# Shaping a nanobody against a cupin protein

The target is a cupin domain-containing protein from Ensifer adhaerens, possibly a single domain of the full protein. Its site spans strands and loops, and mixes methionines, leucines and aromatic rings with charged and polar side chains.

Target sequence: MEMIRLQGREAGPADNLWLGVSTIEPGGGTTLDASASEKFYVVLTGEVIVSNGSEEVALHRWDSCRFAPGESRALRNGSSEAAMILLAMPLSPSPAAPPKT

Starting nanobody, 117 residues: QVQLVESGGGLVQSGDSLRLSCTASGRFSDINESGWYRQAPGKRRELVADIYDTGRTNYADSVKGRFTISRDNTKDTVYLQMNSLKPEDTAVYYCNAFIFSTENYYWGKGTQVTVSS

Folding the sequences together gives this model.
Amino acid sequence: MEMIRLQGREAGPADNLWLGVSTIEPGGGTTLDASASEKFYVVLTGEVIVSNGSEEVALHRWDSCRFAPGESRALRNGSSEAAMILLAMPLSPSPAAPPKT
Amino acid sequence: QVQLVESGGGLVQSGDSLRLSCTASGRFSDINESGWYRQAPGKRRELVADIYDTGRTNYADSVKGRFTISRDNTKDTVYLQMNSLKPEDTAVYYCNAFIFSTENYYWGKGTQVTVSS
Repeated sequence: MEMIRLQGREAGPADNLWLGVSTIEPGGGTTLDASASEKFYVVLTGEVIVSNGSEEVALHRWDSCRFAPGESRALRNGSSEAAMILLAMPLSPSPAAPPKT
Repeated sequence: QVQLVESGGGLVQSGDSLRLSCTASGRFSDINESGWYRQAPGKRRELVADIYDTGRTNYADSVKGRFTISRDNTKDTVYLQMNSLKPEDTAVYYCNAFIFSTENYYWGKGTQVTVSS
């Protein structure tokens, strides 16, 4: 799984959020993990199975989902083709508390 | 599971230097973004400096010219060189990293820096 940042951070100026696109190979994905920041995903091509540890949903082109701050997230490409998924996150890290690890 | 461990904090006098280190445990070879934040008692956590895999850096105005962030990819380590320390630099310093392969931000537990006058 590889990501390219499209907007914000090292990819240019932004006030509120950044955008990245990840390519997920067949059988690829993430572990089940949580971010202190909100995440939005949009599937651009292929199929991505998303999970919060309790539920799974298969998402396809133009399907989207949101993960709340602290909500567990796993991505998996269970298909035989590469998938592409857009990630949007806020630029500001959470100001609330020391992170959990 | 990714963990970040900060080190190098301590008690120093005004005008002294310290070098903080942030080292990843586990698999950490694809850091996109890493940074140092600080939080003084009763204050919000603020960005001190960050550095990207492109080599681009940013600094808070309050530390420009005094602090330098750098990274050593061969050691999976990010450094904060803090020169000309002032009492107002007293805080817990936290490192973070965004990792491409997990698409997540990770935080260390923090290291205390105390600057006496």

None of these binders has been made or tested; both the structures and the effects on binding are computed. Residues are numbered sequentially along each chain, not by an antibody scheme.

In the starting model, the binder's CDR1 and CDR2 loops face target R5, R9 and E10. CDR3 lies across the strands and reaches the loop around target D33, while the framework touches target P93. Each variant is built on the working design, the best so far, and compared with it.

## CDR1, CDR2 and the middle of CDR3

Is Y52F with T102R something I'd regret ordering, binding-wise? No, the pair is predicted to improve binding. In CDR2, F52 rests against target R9 and E10 as the tyrosine does, so that contact needs no hydroxyl. In CDR3, R102 keeps the hydrogen bond from its backbone to target R73. Elsewhere, binder D50 gains a salt bridge with target R9, and binder Y37 leaves target P93. We cannot credit either substitution alone, and both enter the working design.

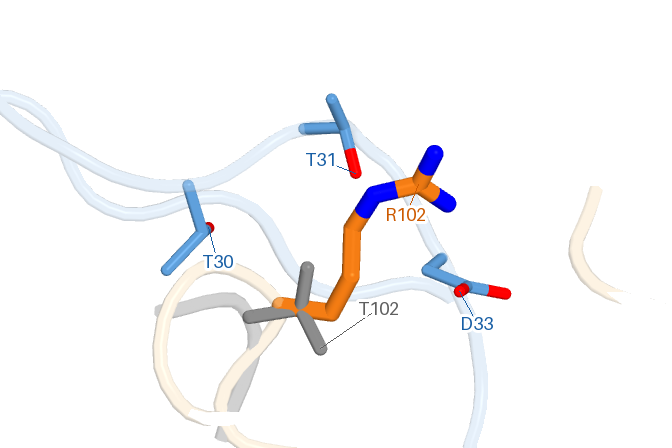
T102R beside target T30, T31 and D33, with the old side chain in gray, the new one in orange and target residues in blue. The close-ups each come from a single predicted structure, whose polar contacts are dashed; a bond that most other predictions lack is treated as absent in the text.

Is E33Q likely to strengthen binding? No, the prediction is that it weakens it. E33, in CDR1, forms salt bridges with target R5 and R9. Glutamine has nearly the same shape but no charge, and the variant cannot be placed reliably on the target. The arginines seem to need a negative partner.

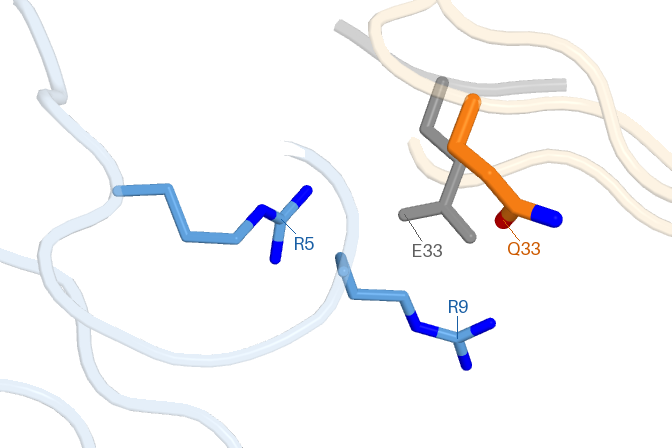
E33Q with target R5 and R9.

Does the variant with F52I and E103T weaken or strengthen the association with the target? It weakens it greatly in the model. Before the change, F52 lies against target R9 and E10. E103, in CDR3, touches target M1 and L87, hydrogen-bonds to S22 and Y41, and bonds through its backbone to K39 and R73. Afterwards there is no trustworthy arrangement to inspect. Losing the ring, the long acidic side chain or both could be responsible.

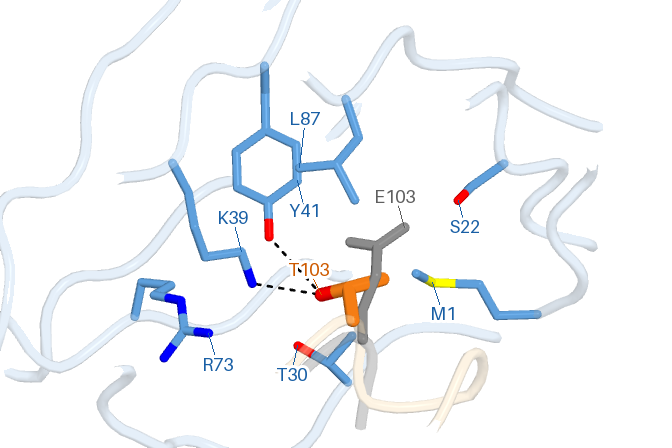
E103T among target M1, S22, K39, Y41, R73 and L87.

## CDR3 near the target's N-terminus

Does F100Y bring about stronger binding than that of the working design? No, predicted binding is about the same. Either ring sits against target M3, and the added hydroxyl finds no partner. Binder Y37 regains its contact with target P93 without evident benefit, so F100 stays.

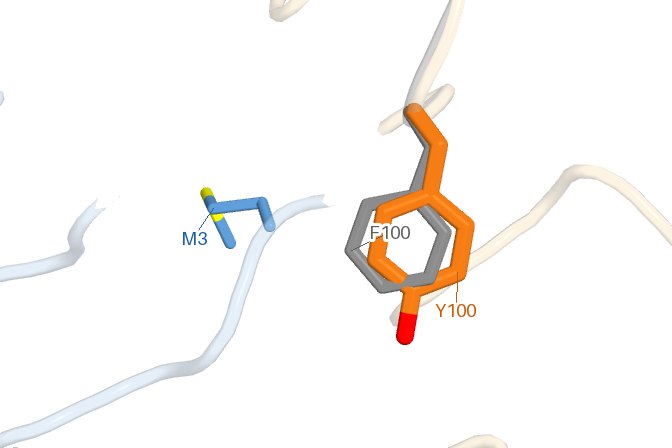
F100Y next to target M3.

Would S101A be a gain or a loss for binding? Neither one, as computed. Serine only grazes target G29 and T30, and alanine brushes the same residues along with M1. The hydroxyl appears to contribute little at so loose a contact. The working design keeps S101.

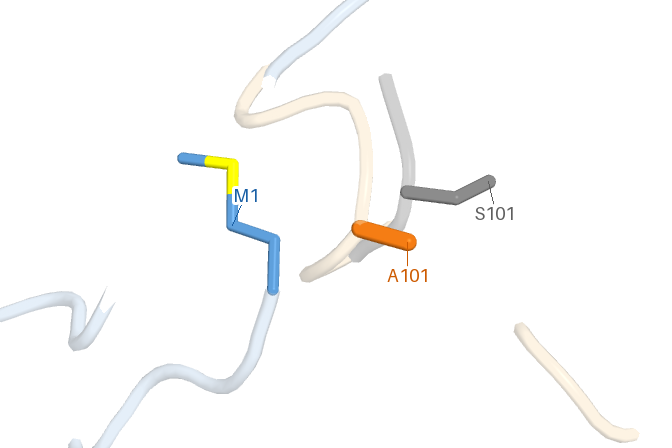
S101A near target M1.

## Around target R9 and W18

Hypothetically, would N32Q with F52M make this nanobody worse at binding or better? Worse, by prediction. N32, in CDR1, hydrogen-bonds to target R5 and E10, whereas the longer glutamine makes no lasting contact. Methionine at 52 gives up the ring's packing against target R9 and E10 and only skims E10. Binder Y37 returns to target P93, but that does not compensate. Both substitutions lose contacts, so we cannot divide the blame.

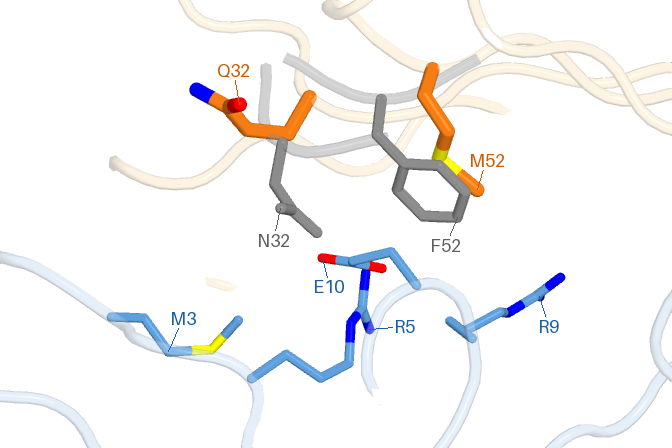
F52M and N32Q with target M3, R5, R9 and E10.

Would I regret ordering N58L? No, it improves modelled binding. The asparagine, in CDR2, has no settled contact with the target, while leucine lies against target R9. Remember that arginine has a hydrocarbon stem as well as a charged tip, so a nonpolar neighbor can suit it. That packing plausibly explains the gain, which comes even though binder N32 loses its hydrogen bonds to target R5 and E10 and binder Y106 stops packing against target D33. L58 joins the working design.

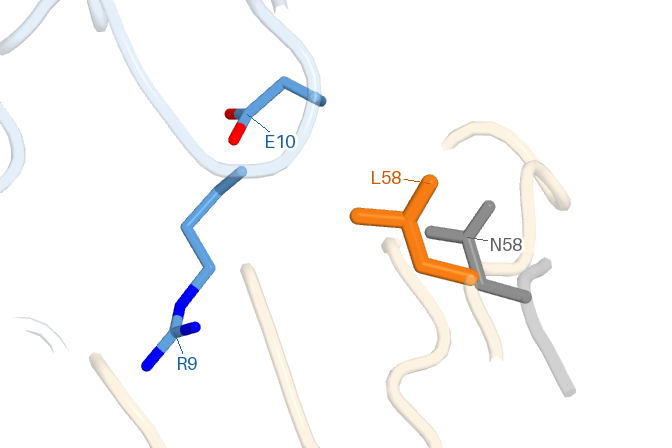
N58L beside target R9 and E10.

Is Y105F likely to strengthen binding? No, it is expected to weaken it. In the working design this CDR3 tyrosine hydrogen-bonds to target W18 and presses against W18 and M89. Phenylalanine keeps only the M89 contact. The hydroxyl probably both supplies a bond and holds the ring against the tryptophan, and Y105 stays.

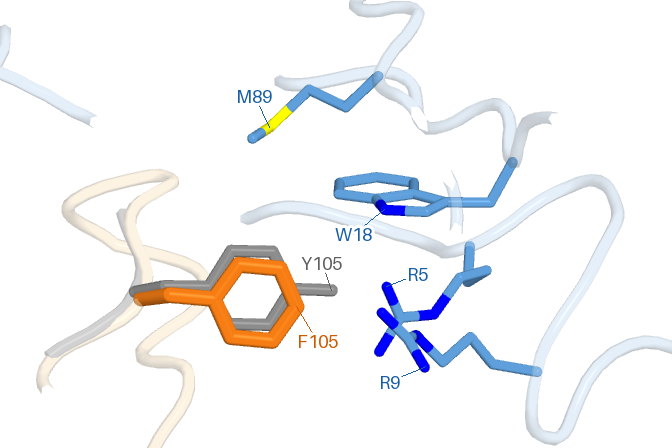
Y105F with target R5, R9, W18 and M89.

Does combining L58D with F98Q weaken or strengthen the association? It weakens it sharply, according to the prediction. L58 ordinarily covers target R9, and F98, in CDR3, contacts target M3 and W18. With both made polar, no dependable model of the complex emerges. You might expect aspartate to pair with the arginine, but nothing here shows that it does. Lost nonpolar packing is a reasonable explanation, at either position or both.

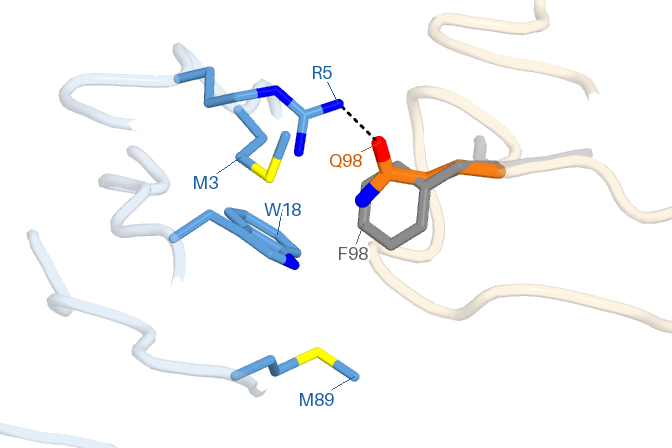
F98Q among target M3, R5, W18 and M89.

Does E33L give stronger binding than the working design has? No, computed binding is far weaker. Leucine cannot replace glutamate's salt bridges to target R5 and R9, and the binder's position becomes uncertain. A nonpolar side chain works beside R9 at binder position 58, but position 33 apparently has to satisfy the arginines' charged ends.

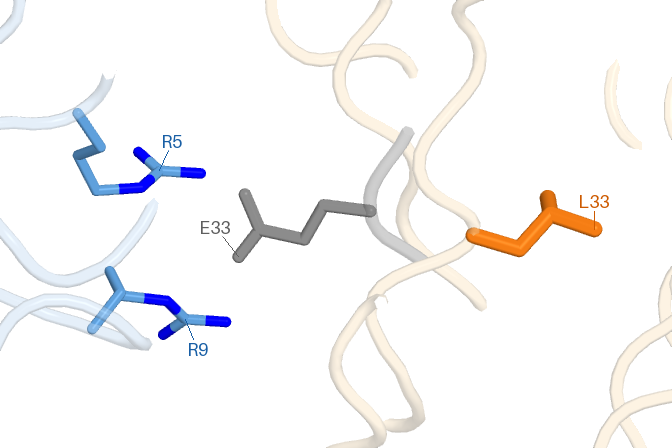
E33L with target R5 and R9.

## Across the site, from target M3 and R9 to the D33 loop

Would F100G with Y106N be a gain or a loss for binding? A predicted loss. F100 leans on target M3 and Y106 hydrogen-bonds to target D33, and neither replacement in CDR3 holds a steady contact. Binder R102 picks up a salt bridge with D33, which is not enough. Glycine may also loosen the loop, though the pair does not reveal which substitution costs more.

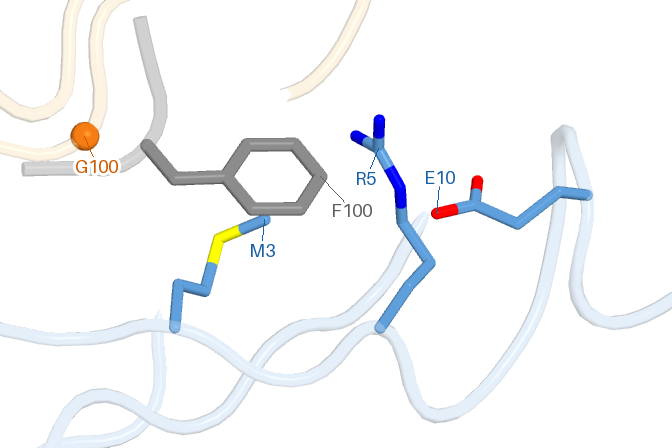
F100G near target M3, R5 and E10.

Hypothetically, would L58R make binding worse or better? Worse, in the model. Leucine's packing against target R9 gives way to a positive charge close to that arginine, so repulsion is a likely cause. Binder N32 recovers its hydrogen bonds to target R5 and E10, and binder N104 trades a bond to target D33 for one to K39. These shifts do not rescue the variant, and L58 stays.

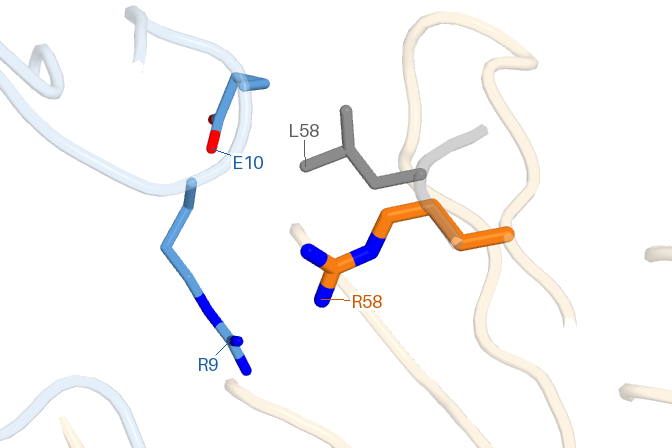
L58R beside target R9 and E10.

Is N104M an order I'd regret? No, predicted binding improves. This CDR3 asparagine hydrogen-bonds to target D33 and the backbone of A34, and touches S35. Methionine instead lies along all of that stretch. Meanwhile binder E103 gains a salt bridge with target R73, and binder Y106 loses its bond to D33.

How can giving up hydrogen bonds help? Polar groups must shed water to form them, so their net value can be small. The broader packing, the new salt bridge or both may be worth more. M104 is carried forward.

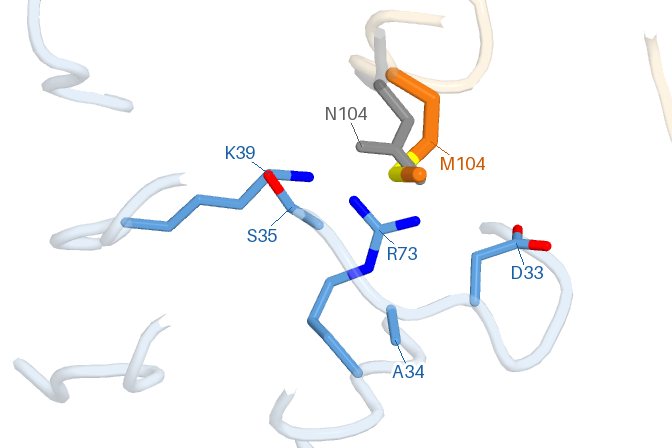
N104M with target D33, A34, S35, K39 and R73.

## Charged contacts of the CDR loops

Is R56K with E103D likely to strengthen binding? No, it is predicted to weaken it, although both charges are preserved. In CDR2, lysine reproduces arginine's packing against target E10 and its hydrogen bond to that residue's backbone. Aspartate at 103 keeps target M1, L87, S22 and K39, but loses the contact with M3, the hydrogen bond to Y41 and the salt bridge with R73. This suggests the shorter acid lacks reach, though it is not tested alone.

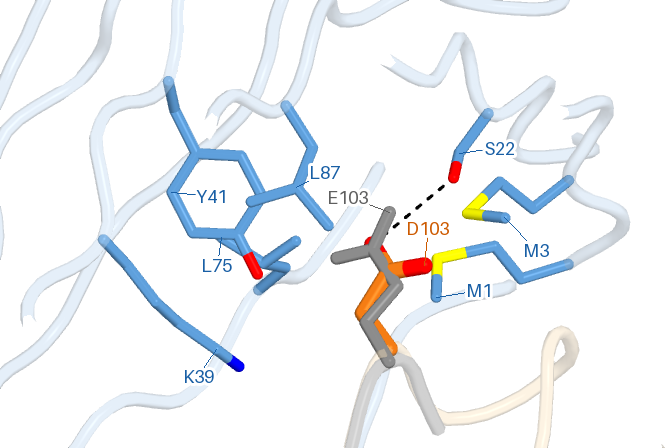
E103D among target M1, M3, S22, K39, Y41 and L87.

Does the E33Y variant weaken or strengthen the association? It weakens the modelled association severely. Tyrosine puts a bulky, neutral ring where glutamate bridges target R5 and R9, and no convincing bound arrangement is found. Glutamine, leucine and tyrosine differ widely in shape and polarity, so their shared lack of charge is the simplest explanation for their losses.

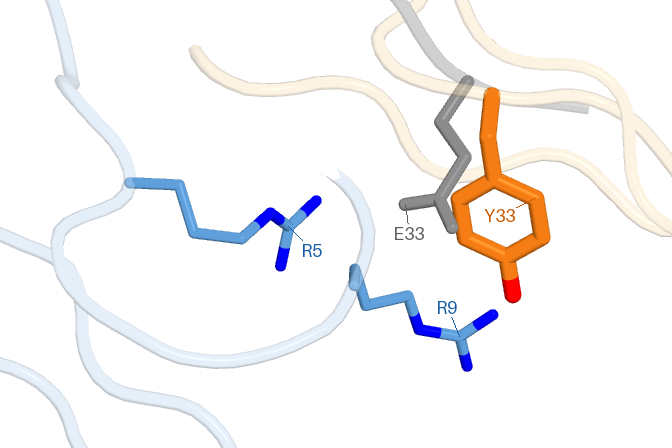
E33Y with target R5 and R9.

## Along the target's N-terminal stretch

Does F100W bring about stronger binding than that of the working design? No, predicted binding falls a long way. Phenylalanine now contacts target M3 and R5, while tryptophan touches only M3, and binder E103 loses its salt bridge with target R73. Since tyrosine is tolerated in an earlier working design, the wider double ring may be displacing CDR3. The contacts only partly explain a loss this large.

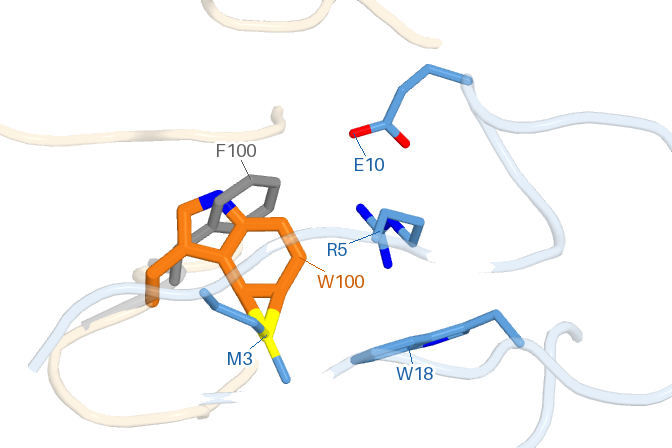
F100W near target M3, R5, E10 and W18.

Would F52N be a gain or a loss for binding? A large computed loss. The phenyl ring covers target R9 and E10, whereas the small, polar asparagine hardly reaches E10. Binder E33 also ends up near target E10, acid against acid. The ring may therefore both provide packing and keep the surrounding charges favorably arranged.

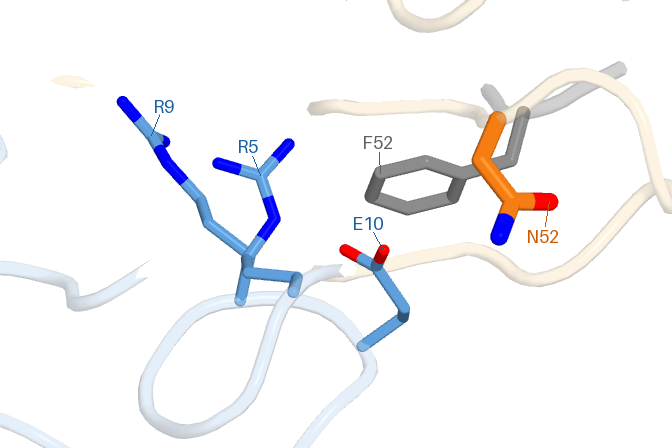
F52N with target R5, R9 and E10.

Hypothetically, would S101A make binding worse or better now that L58 and M104 are present? Neither, by prediction. Serine lightly brushes target M1, G29 and T30, and alanine brushes only M1. Framework residue R45 of the binder loses its contact with target P93 at no clear cost. The position again looks peripheral, and S101 stays.

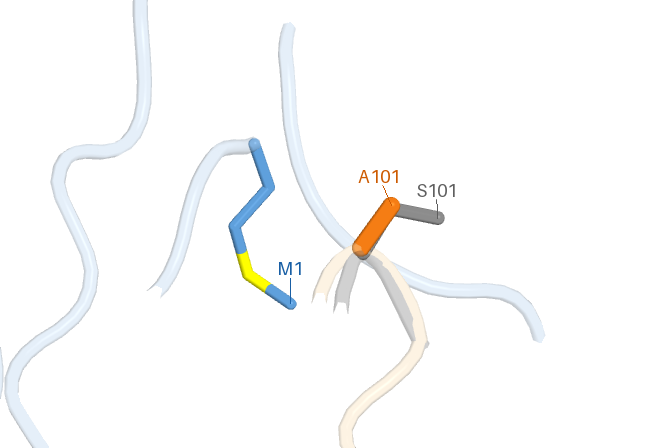
S101A beside target M1.

## The whole interface

The best design carries Y52F, N58L, T102R and N104M. Its predicted binding is far better than that of the starting nanobody, though confidence in the modelled interface is only moderate.

Final sequence: QVQLVESGGGLVQSGDSLRLSCTASGRFSDINESGWYRQAPGKRRELVADIFDTGRTLYADSVKGRFTISRDNTKDTVYLQMNSLKPEDTAVYYCNAFIFSREMYYWGKGTQVTVSS

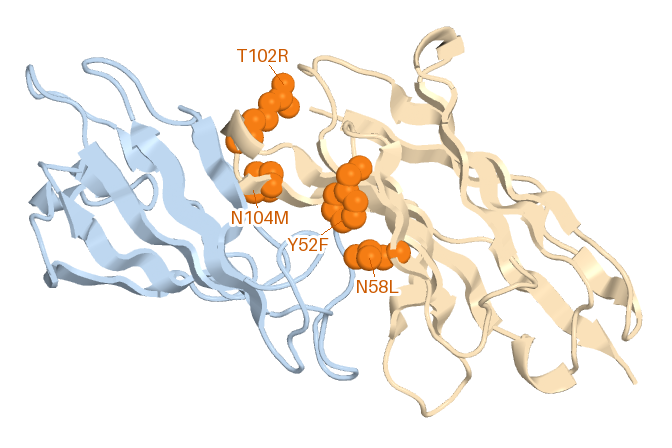
The final complex, with the target in pale blue, the binder in pale orange and the side chains that differ from the start as orange spheres.

So what does this target want from a binder? Around target R5, R9 and E10, the predictions favor negative charge flanked by packing. Binder E33 bridges both arginines and D50 pairs with R9, while a phenyl ring at 52 and a leucine at 58 lie against R9. Binder R56 holds the backbone of target E10.

Across the strands, they favor phenylalanine at binder 98 against target M3 and W18, phenylalanine or tyrosine at binder 100, and a tyrosine at binder 105 whose hydroxyl can reach W18. Binder 103 appears best as glutamate, long enough to meet target S22, Y41 and R73, although 98 and 103 are only changed alongside other positions. Methionine at binder 104 suits the target loop from D33 to S35, and binder 101 accepts serine or alanine.

The predictions argue against removing the binder's charge at 33, placing a positive charge at 58, giving up the ring at 52, enlarging 100 to tryptophan or dropping the hydroxyl at 105.